Researcher: The target is a DUF413 domain-containing protein, with this sequence: MSFESEKPFNDFQHFARGIRRSGEFSIRESNLLEQCGTAMMELHKGIRKPKDETEEVFLKQLNSAEVITDPYAKVFKKYLQVIQPRHLHRLCSVGSDDDIGDFNSSSSSEDSNID

The starting minibinder is: SFLENERIARAFERWARDEVRDMRRDGADSPADVARFRRKVRAVAEQNFPTPRIARRYAARVLRYVDRALNQ

Folding the sequences together gives this model.
């Protein structure tokens, strides 16, 4: 089966609520990334080689300047573009709020109170 | 860094709460569903924290929550 991995994909470094609830991806795109994203990332990084034609087409289109028609490559390319620093949905100077700092672990009761 | 790990941990914990809420809403909380989700919690933590030790620590916190929320 193409894009096999036992590890579901998520990215909390770039998405404070995970990929599916980020507002950047449809339900179908999010499911595809969760199921296949680990394998896609490994192929993209060259950690593993493509094992079938579906994976070969994915890599060819991902690395090509041509229009992407492969649905796997299209979604993964979108993911890579969304996480690029210069493709920020917020302007750092405009926001100027550092909400992350105030919401560190100071209010968490780790033993008793995860909602 | 410690601050980076805590930021990732907050996102991970929020994700887990959102997933549990959806599982309850959809009635997807059978023992098999819970077991599958517990494995997913561990796998997601391993991908997102810098060491297995840190990943296991934050996963354990979430798994305690999961057991309370879905086994009642």
């Amino acid at each position: 089966m193409s894009f096999e991995s036992e590890k579901p994909f998520n990215d909390f470094q770039h998405f404070a609520r995970g990929i599916r609830r980020s507002g950047e991806f449809s339900i179908r795109e999010s499911n595809l990334l969760e199921q296949c994203g680990t394998a896609m990332m490994e192929l993209h990084k060259g950690i593993r080689k493509p094992k079938d034609e579906t994976e070969e087409v994915f890599l060819k289109q991902l690395n090509s300047a041509e229009v992407i028609t492969d649905p796997y490559a299209k979604v993964f390319k979108k993911y890579l573009q969304v996480i690029q620093p210069r493709h920020l949905h917020r302007l750092c100077s405009v926001g100027s709020d550092d909400d992350i700092g105030d919401f560190n672990s100071s209010s968490s009761s780790e033993d008793s109170n995860i909602d | 860094s410690f601050l980076e790990n805590e930021r990732i941990a907050r996102a991970f914990e929020r994700w887990a709460r959102d997933e549990v809420r959806d599982m309850r809403r959809d009635g997807a909380d059978s023992p098999a569903d819970v077991a599958r989700f517990r494995r997913k919690v561990r796998a997601v933590a391993e991908q997102n924290f810098p060491t297995p030790r840190i990943a296991r620590r934050y996963a354990a916190r979430v798994l305690r929550y999961v057991d309370r929320a879905l086994n009642q």

Modeller: All structures and binding outcomes here are computed predictions, untested by experiment.

Researcher: Binder Q47, in helix 2, hydrogen-bonds to target T38. Would Q47Y be predicted to bind more weakly than the start, or more strongly?

Modeller: Far more weakly, so the start remains the running best. No reliable binding arrangement emerges. A rigid tyrosine ring may not fit where the slimmer glutamine makes its hydrogen bond.

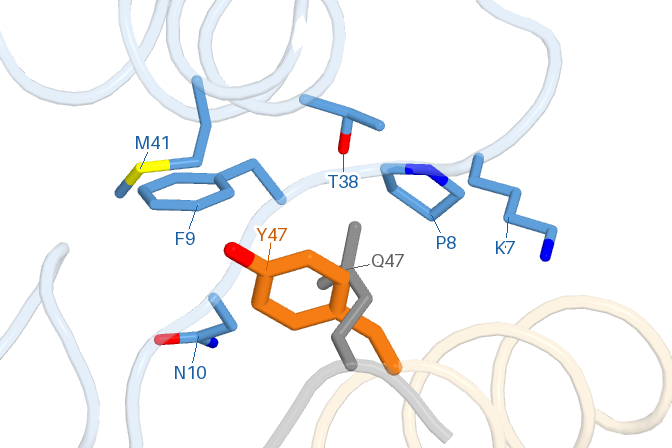
Q47Y near target P8, F9, N10 and T38, with the old side chain gray, the new one orange and target residues blue. Only one of the repeated predictions is pictured each time, with dashes for its possible hydrogen bonds; some don't hold up in repeat predictions, and the text doesn't count them.

Researcher: Binder F12, in helix 1, rests against the target's own F12. Is F12M a good or bad idea for binding?

Modeller: Good: predicted affinity rises sharply, and F12M becomes the running best. Methionine still meets target F12, but the binder shifts, and its N48 gains a hydrogen bond to the backbone of target N10. A flexible hydrophobic chain may let the surfaces settle together better.

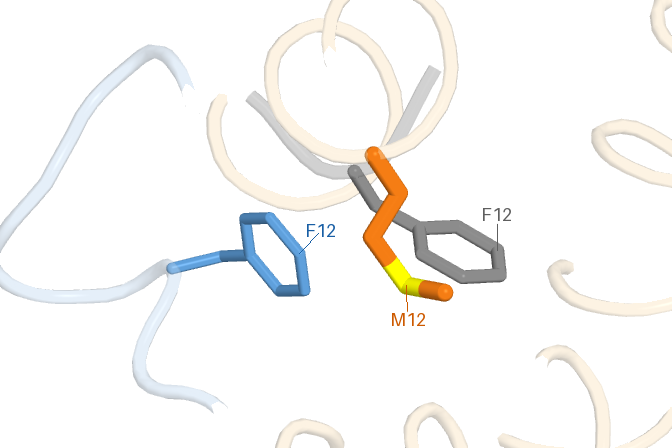
F12M beside target F12, with the old binder laid onto the new pose.

Researcher: Binder D29 lies in a loop, with no lasting target contact. Compared with the running best, does D29L improve binding?

Modeller: No, predicted binding is on a par, and D29 stays. Leucine doesn't engage the target either, which probably explains why losing the charge matters little.

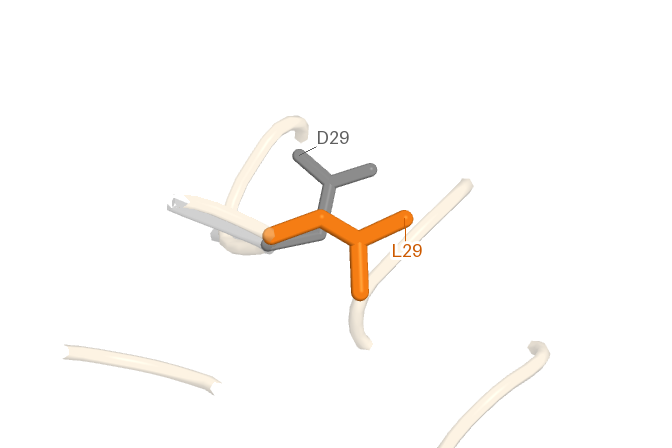
D29L, with the old binder laid onto the new pose and no target residue close enough to draw.

Researcher: Binder V44, in helix 2, sits against target P8 and F12. True or false: with V44F, predicted binding falls below the running best.

Modeller: True, by a wide margin. The design has no dependable placement on the target. Phenylalanine is hydrophobic too, but its ring may be too bulky or rigid for this space.

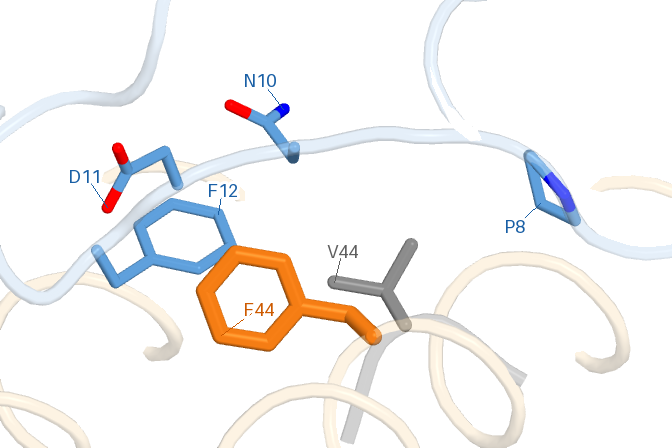
V44F laid onto the earlier pose, near target P8, N10, D11 and F12.

Researcher: Binder A11, in helix 1, touches target F12 and A16. How does A11Y stack up against the running best?

Modeller: Far behind in predicted binding, with no convincing complex. Alanine's methyl group probably allows a close approach that tyrosine would obstruct.

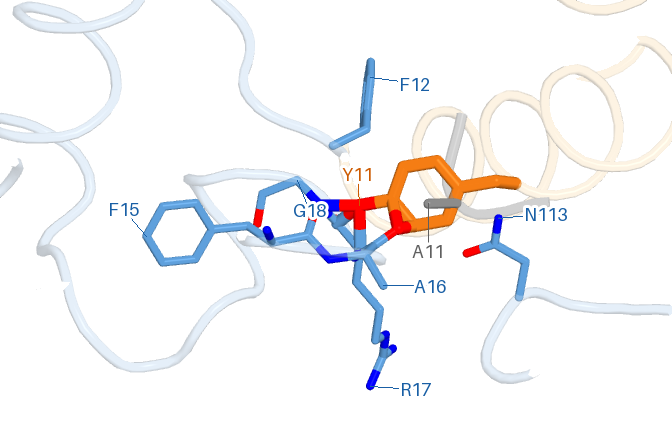
A11Y near target F12, F15, A16 and R17.

Researcher: Binder D18, in helix 1, forms a salt bridge with target R17 and leans on target R21. Would D18N be expected to bind more weakly or more strongly than the running best?

Modeller: Much more weakly, most likely, and its placement is uncertain. Asparagine is nearly the same size but neutral, which suggests that the negative charge matters beside these arginines.

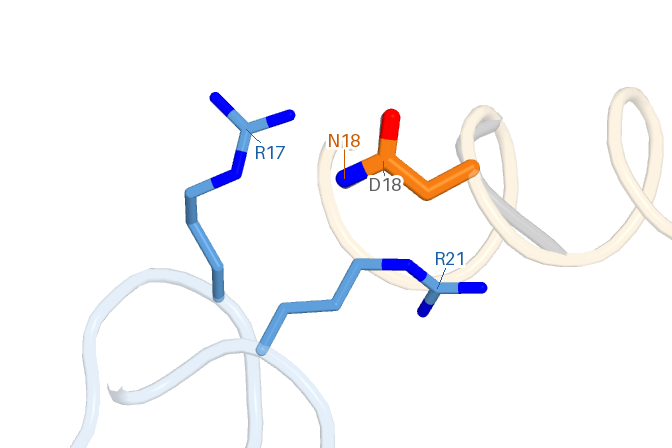
D18N laid onto the earlier pose, beside target R17 and R21.

Researcher: Binder M12 contacts target F12. Good idea or bad idea to make it M12W?

Modeller: Bad: predicted binding drops steeply, and no clear bound arrangement appears. Tryptophan is even larger than the original phenylalanine, so it may crowd the target's ring.

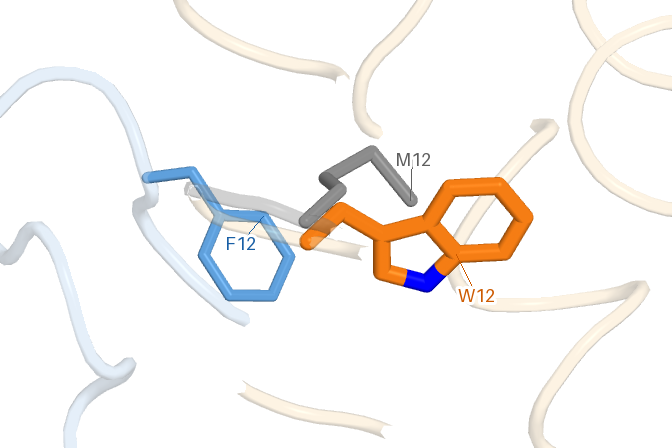
M12W beside target F12.

Researcher: D18Y replaces the binder aspartate that pairs with target R17 and touches target R21. Does it improve on the running best?

Modeller: No, predicted binding declines greatly. Tyrosine holds no consistent target contact. Binder Q47 gains a hydrogen bond to the backbone of target N10, while binder V44 loses touch with target P8. The new bond apparently cannot make up for the lost salt bridge and packing.

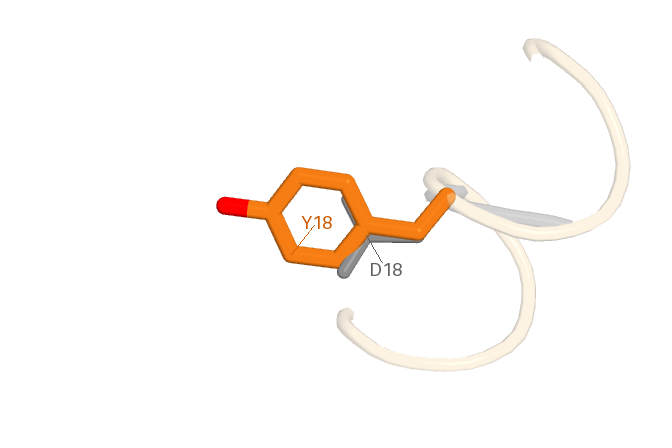
D18Y, with the old binder laid onto the new pose and no target residue near enough to draw.

Researcher: Binder K40, in helix 2, lies against target P8 and forms a salt bridge with target E34. True or false: K40H is predicted to bind less well than the running best.

Modeller: True, far less well. Histidine still touches P8, but the salt bridge goes, as does binder V44's contact with P8. Shorter and mostly neutral, histidine probably lacks the reach and charge that lysine supplies.

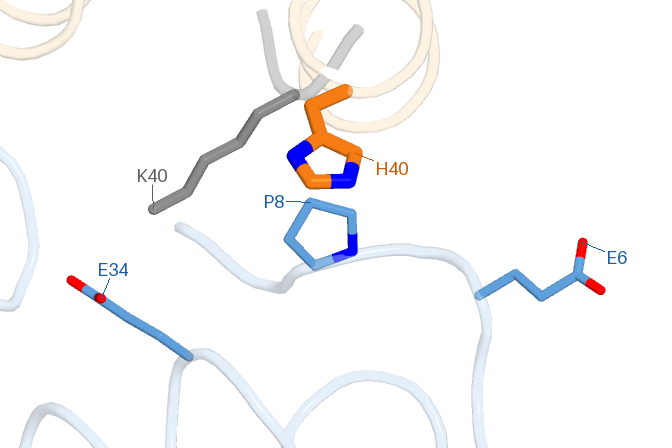
K40H near target E6, P8 and E34.

Researcher: D18I puts a hydrophobic side chain where the binder's aspartate meets target R17 and R21. How does it compare with the running best?

Modeller: Its predicted binding is far behind, with no trustworthy pose. Like asparagine and tyrosine, isoleucine cannot form a salt bridge, so missing charge is the likeliest shared cause.

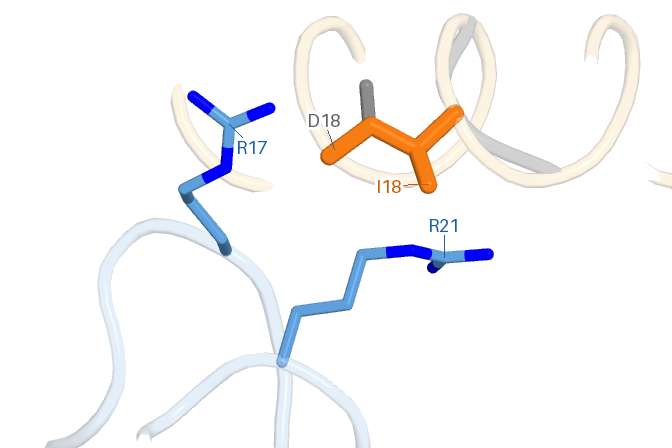
D18I laid onto the earlier pose, beside target R17 and R21.

Researcher: M12T shortens the binder side chain resting on target F12. Should we expect weaker or stronger binding?

Modeller: Far weaker than the running best, the prediction says, and the complex is poorly defined. Threonine may be too short and polar to cover the ring. Methionine seems to offer reach without aromatic bulk.

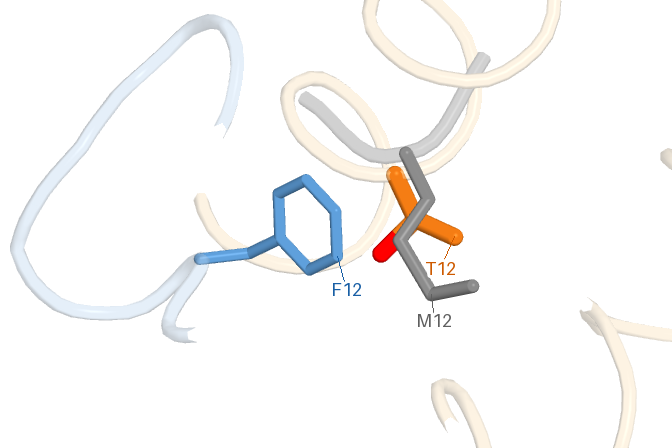
M12T laid onto the earlier pose, beside target F12.

Researcher: Binder E4, early in helix 1, only grazes target Q13. Is E4L a good or bad idea?

Modeller: Good: predicted affinity rises, and E4L joins F12M in the running best. Leucine now rests against Q13. Glutamine has a polar tip, but its methylene groups offer a surface that probably suits leucine better than charged glutamate.

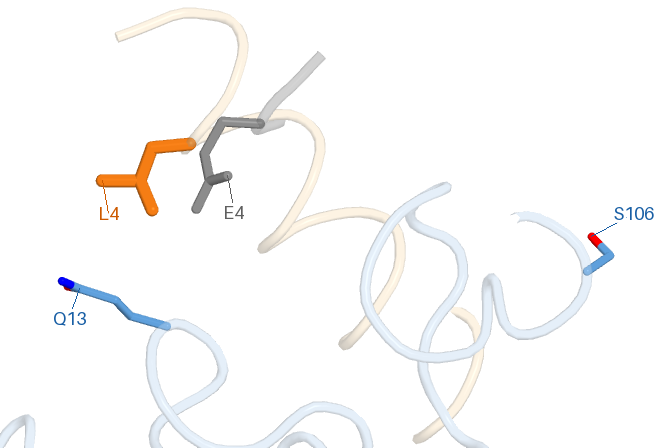
E4L near target Q13 and S106.

Researcher: A11I enlarges the binder alanine that meets target F12 and A16. Is binding improved over the running best?

Modeller: No, modelled binding declines sharply, and no reliable pose is found. Aromatic and branched replacements both fare badly, suggesting there is little room beyond a methyl group.

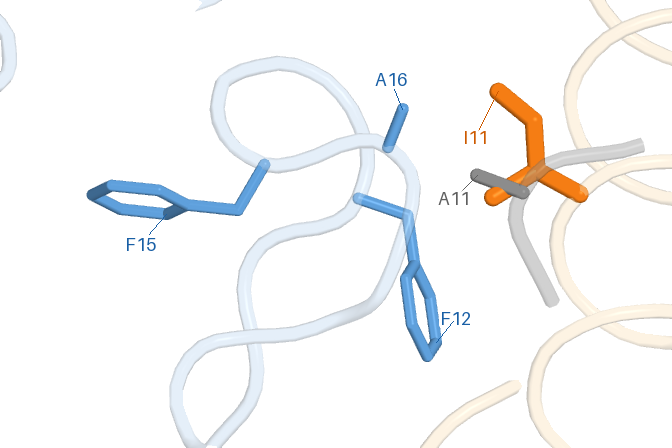
A11I near target F12, F15 and A16.

Researcher: Binder V44 contacts target P8 and F12. True or false: with V44L, expected binding falls short of the running best.

Modeller: False; it is predicted to bind better, making E4L/F12M/V44L the running best. Leucine keeps both contacts and adds target F9 and N10. Binder Q47 also comes to lie against F9 and hydrogen-bonds to the backbone of P8 and N10. Leucine probably reaches further along this target loop than valine while fitting where phenylalanine's ring cannot.

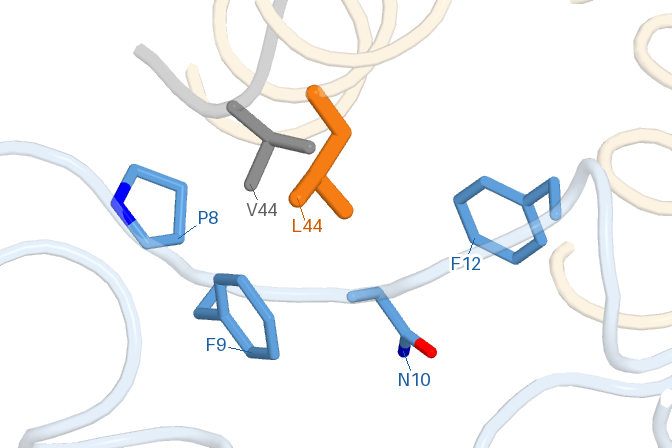
V44L near target P8, F9, N10 and F12.

Researcher: Binder W15, in helix 1, presses against target F12. Where does W15I stand against the running best?

Modeller: Far behind on predicted binding, with no settled placement. Being hydrophobic seems insufficient here; tryptophan's broad ring may provide coverage that isoleucine cannot.

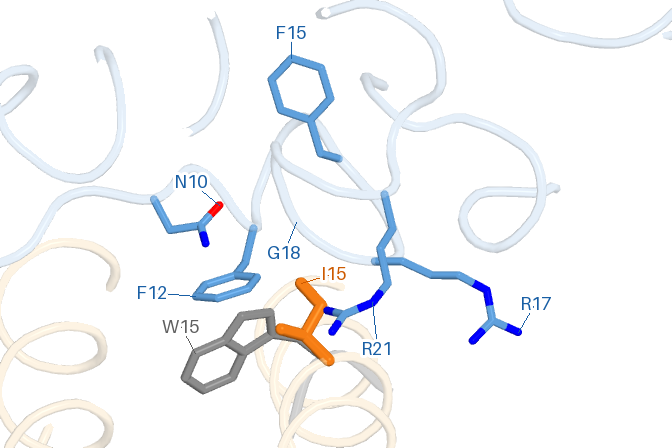
W15I laid onto the earlier pose, near target F12, F15, R17 and R21.

Researcher: Binder R7, in helix 1, just brushes target F12 and Q13 in the running best. Would R7N be predicted to weaken or strengthen binding?

Modeller: Probably neither; the predictions are roughly equal, so R7 stays. Asparagine makes only a glancing contact with F12, and the arginine presumably had little to lose.

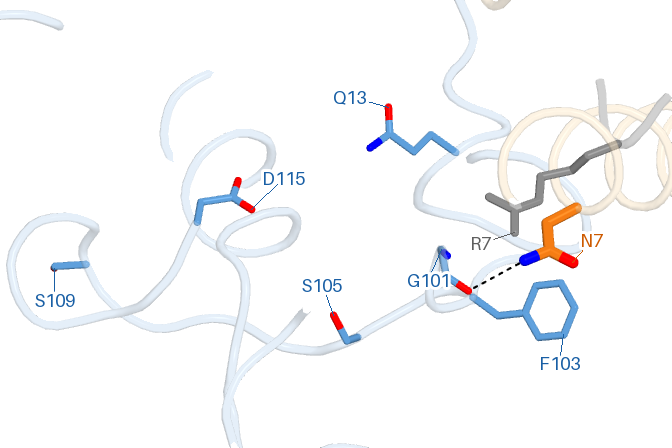
R7N with target Q13, F103, S105 and S109 among the residues drawn.

Researcher: W15D swaps the binder tryptophan lying on target F12 for an acid. Good idea or bad idea?

Modeller: Bad: computed binding falls far below the running best, and no credible complex forms. Even with target arginines nearby, a negative charge apparently cannot replace the large aromatic surface.

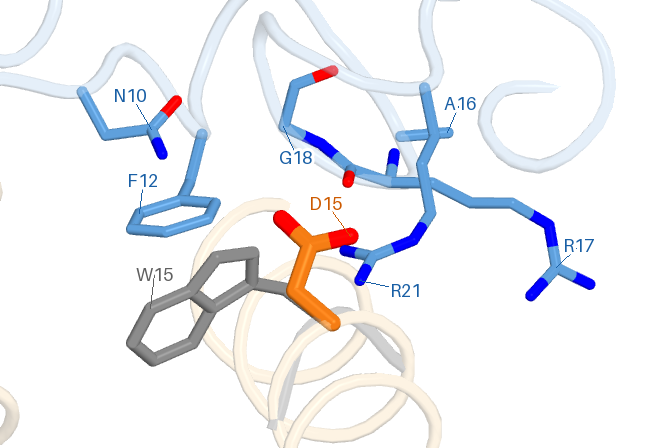
W15D laid onto the earlier pose, near target F12, A16, R17 and R21.

Researcher: Which design is best overall?

Modeller: E4L/F12M/V44L, which has a confidently modelled interface and is predicted to bind far better than the start. Its sequence is: SFLLNERIARAMERWARDEVRDMRRDGADSPADVARFRRKVRALAEQNFPTPRIARRYAARVLRYVDRALNQ

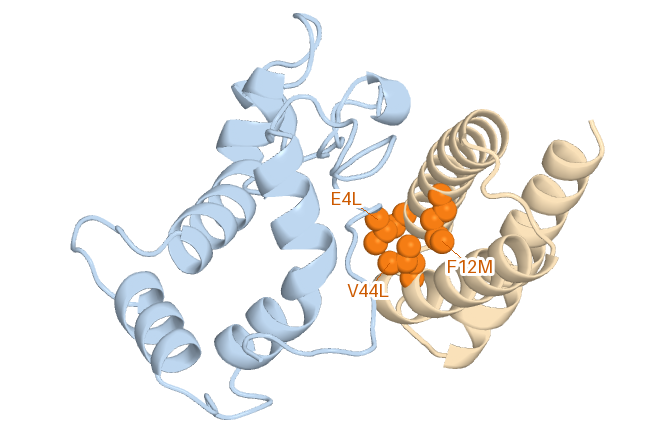
The whole final complex, with the target pale blue, the binder pale orange and the E4L/F12M/V44L side chains as orange spheres.

Researcher: What does this target want from a binder?

Modeller: The predictions favor closely fitted hydrophobic side chains around target F12: a small alanine at binder position 11, a flexible methionine at 12, a broad tryptophan at 15 and a leucine at 44. Another leucine at 4 adds contact with target Q13. Binder Q47 and N48 supply amides that hydrogen-bond to the target loop's backbone, though no mutation probes N48.

They also favor negative charge facing target R17 and R21. The evidence is clearest for binder D18, while binder E19 and D22 also pair with target R21. Lysine is preferred to histidine at binder position 40, beside target P8, although its salt bridge to target E34 is absent from the final model.

Binder positions 7 and 29 tolerate the mutations tried. The predictions argue against enlarging position 11, removing the charge at 18, giving up the ring at 15, putting threonine at 12, or placing bulky aromatics at 12, 44 or 47.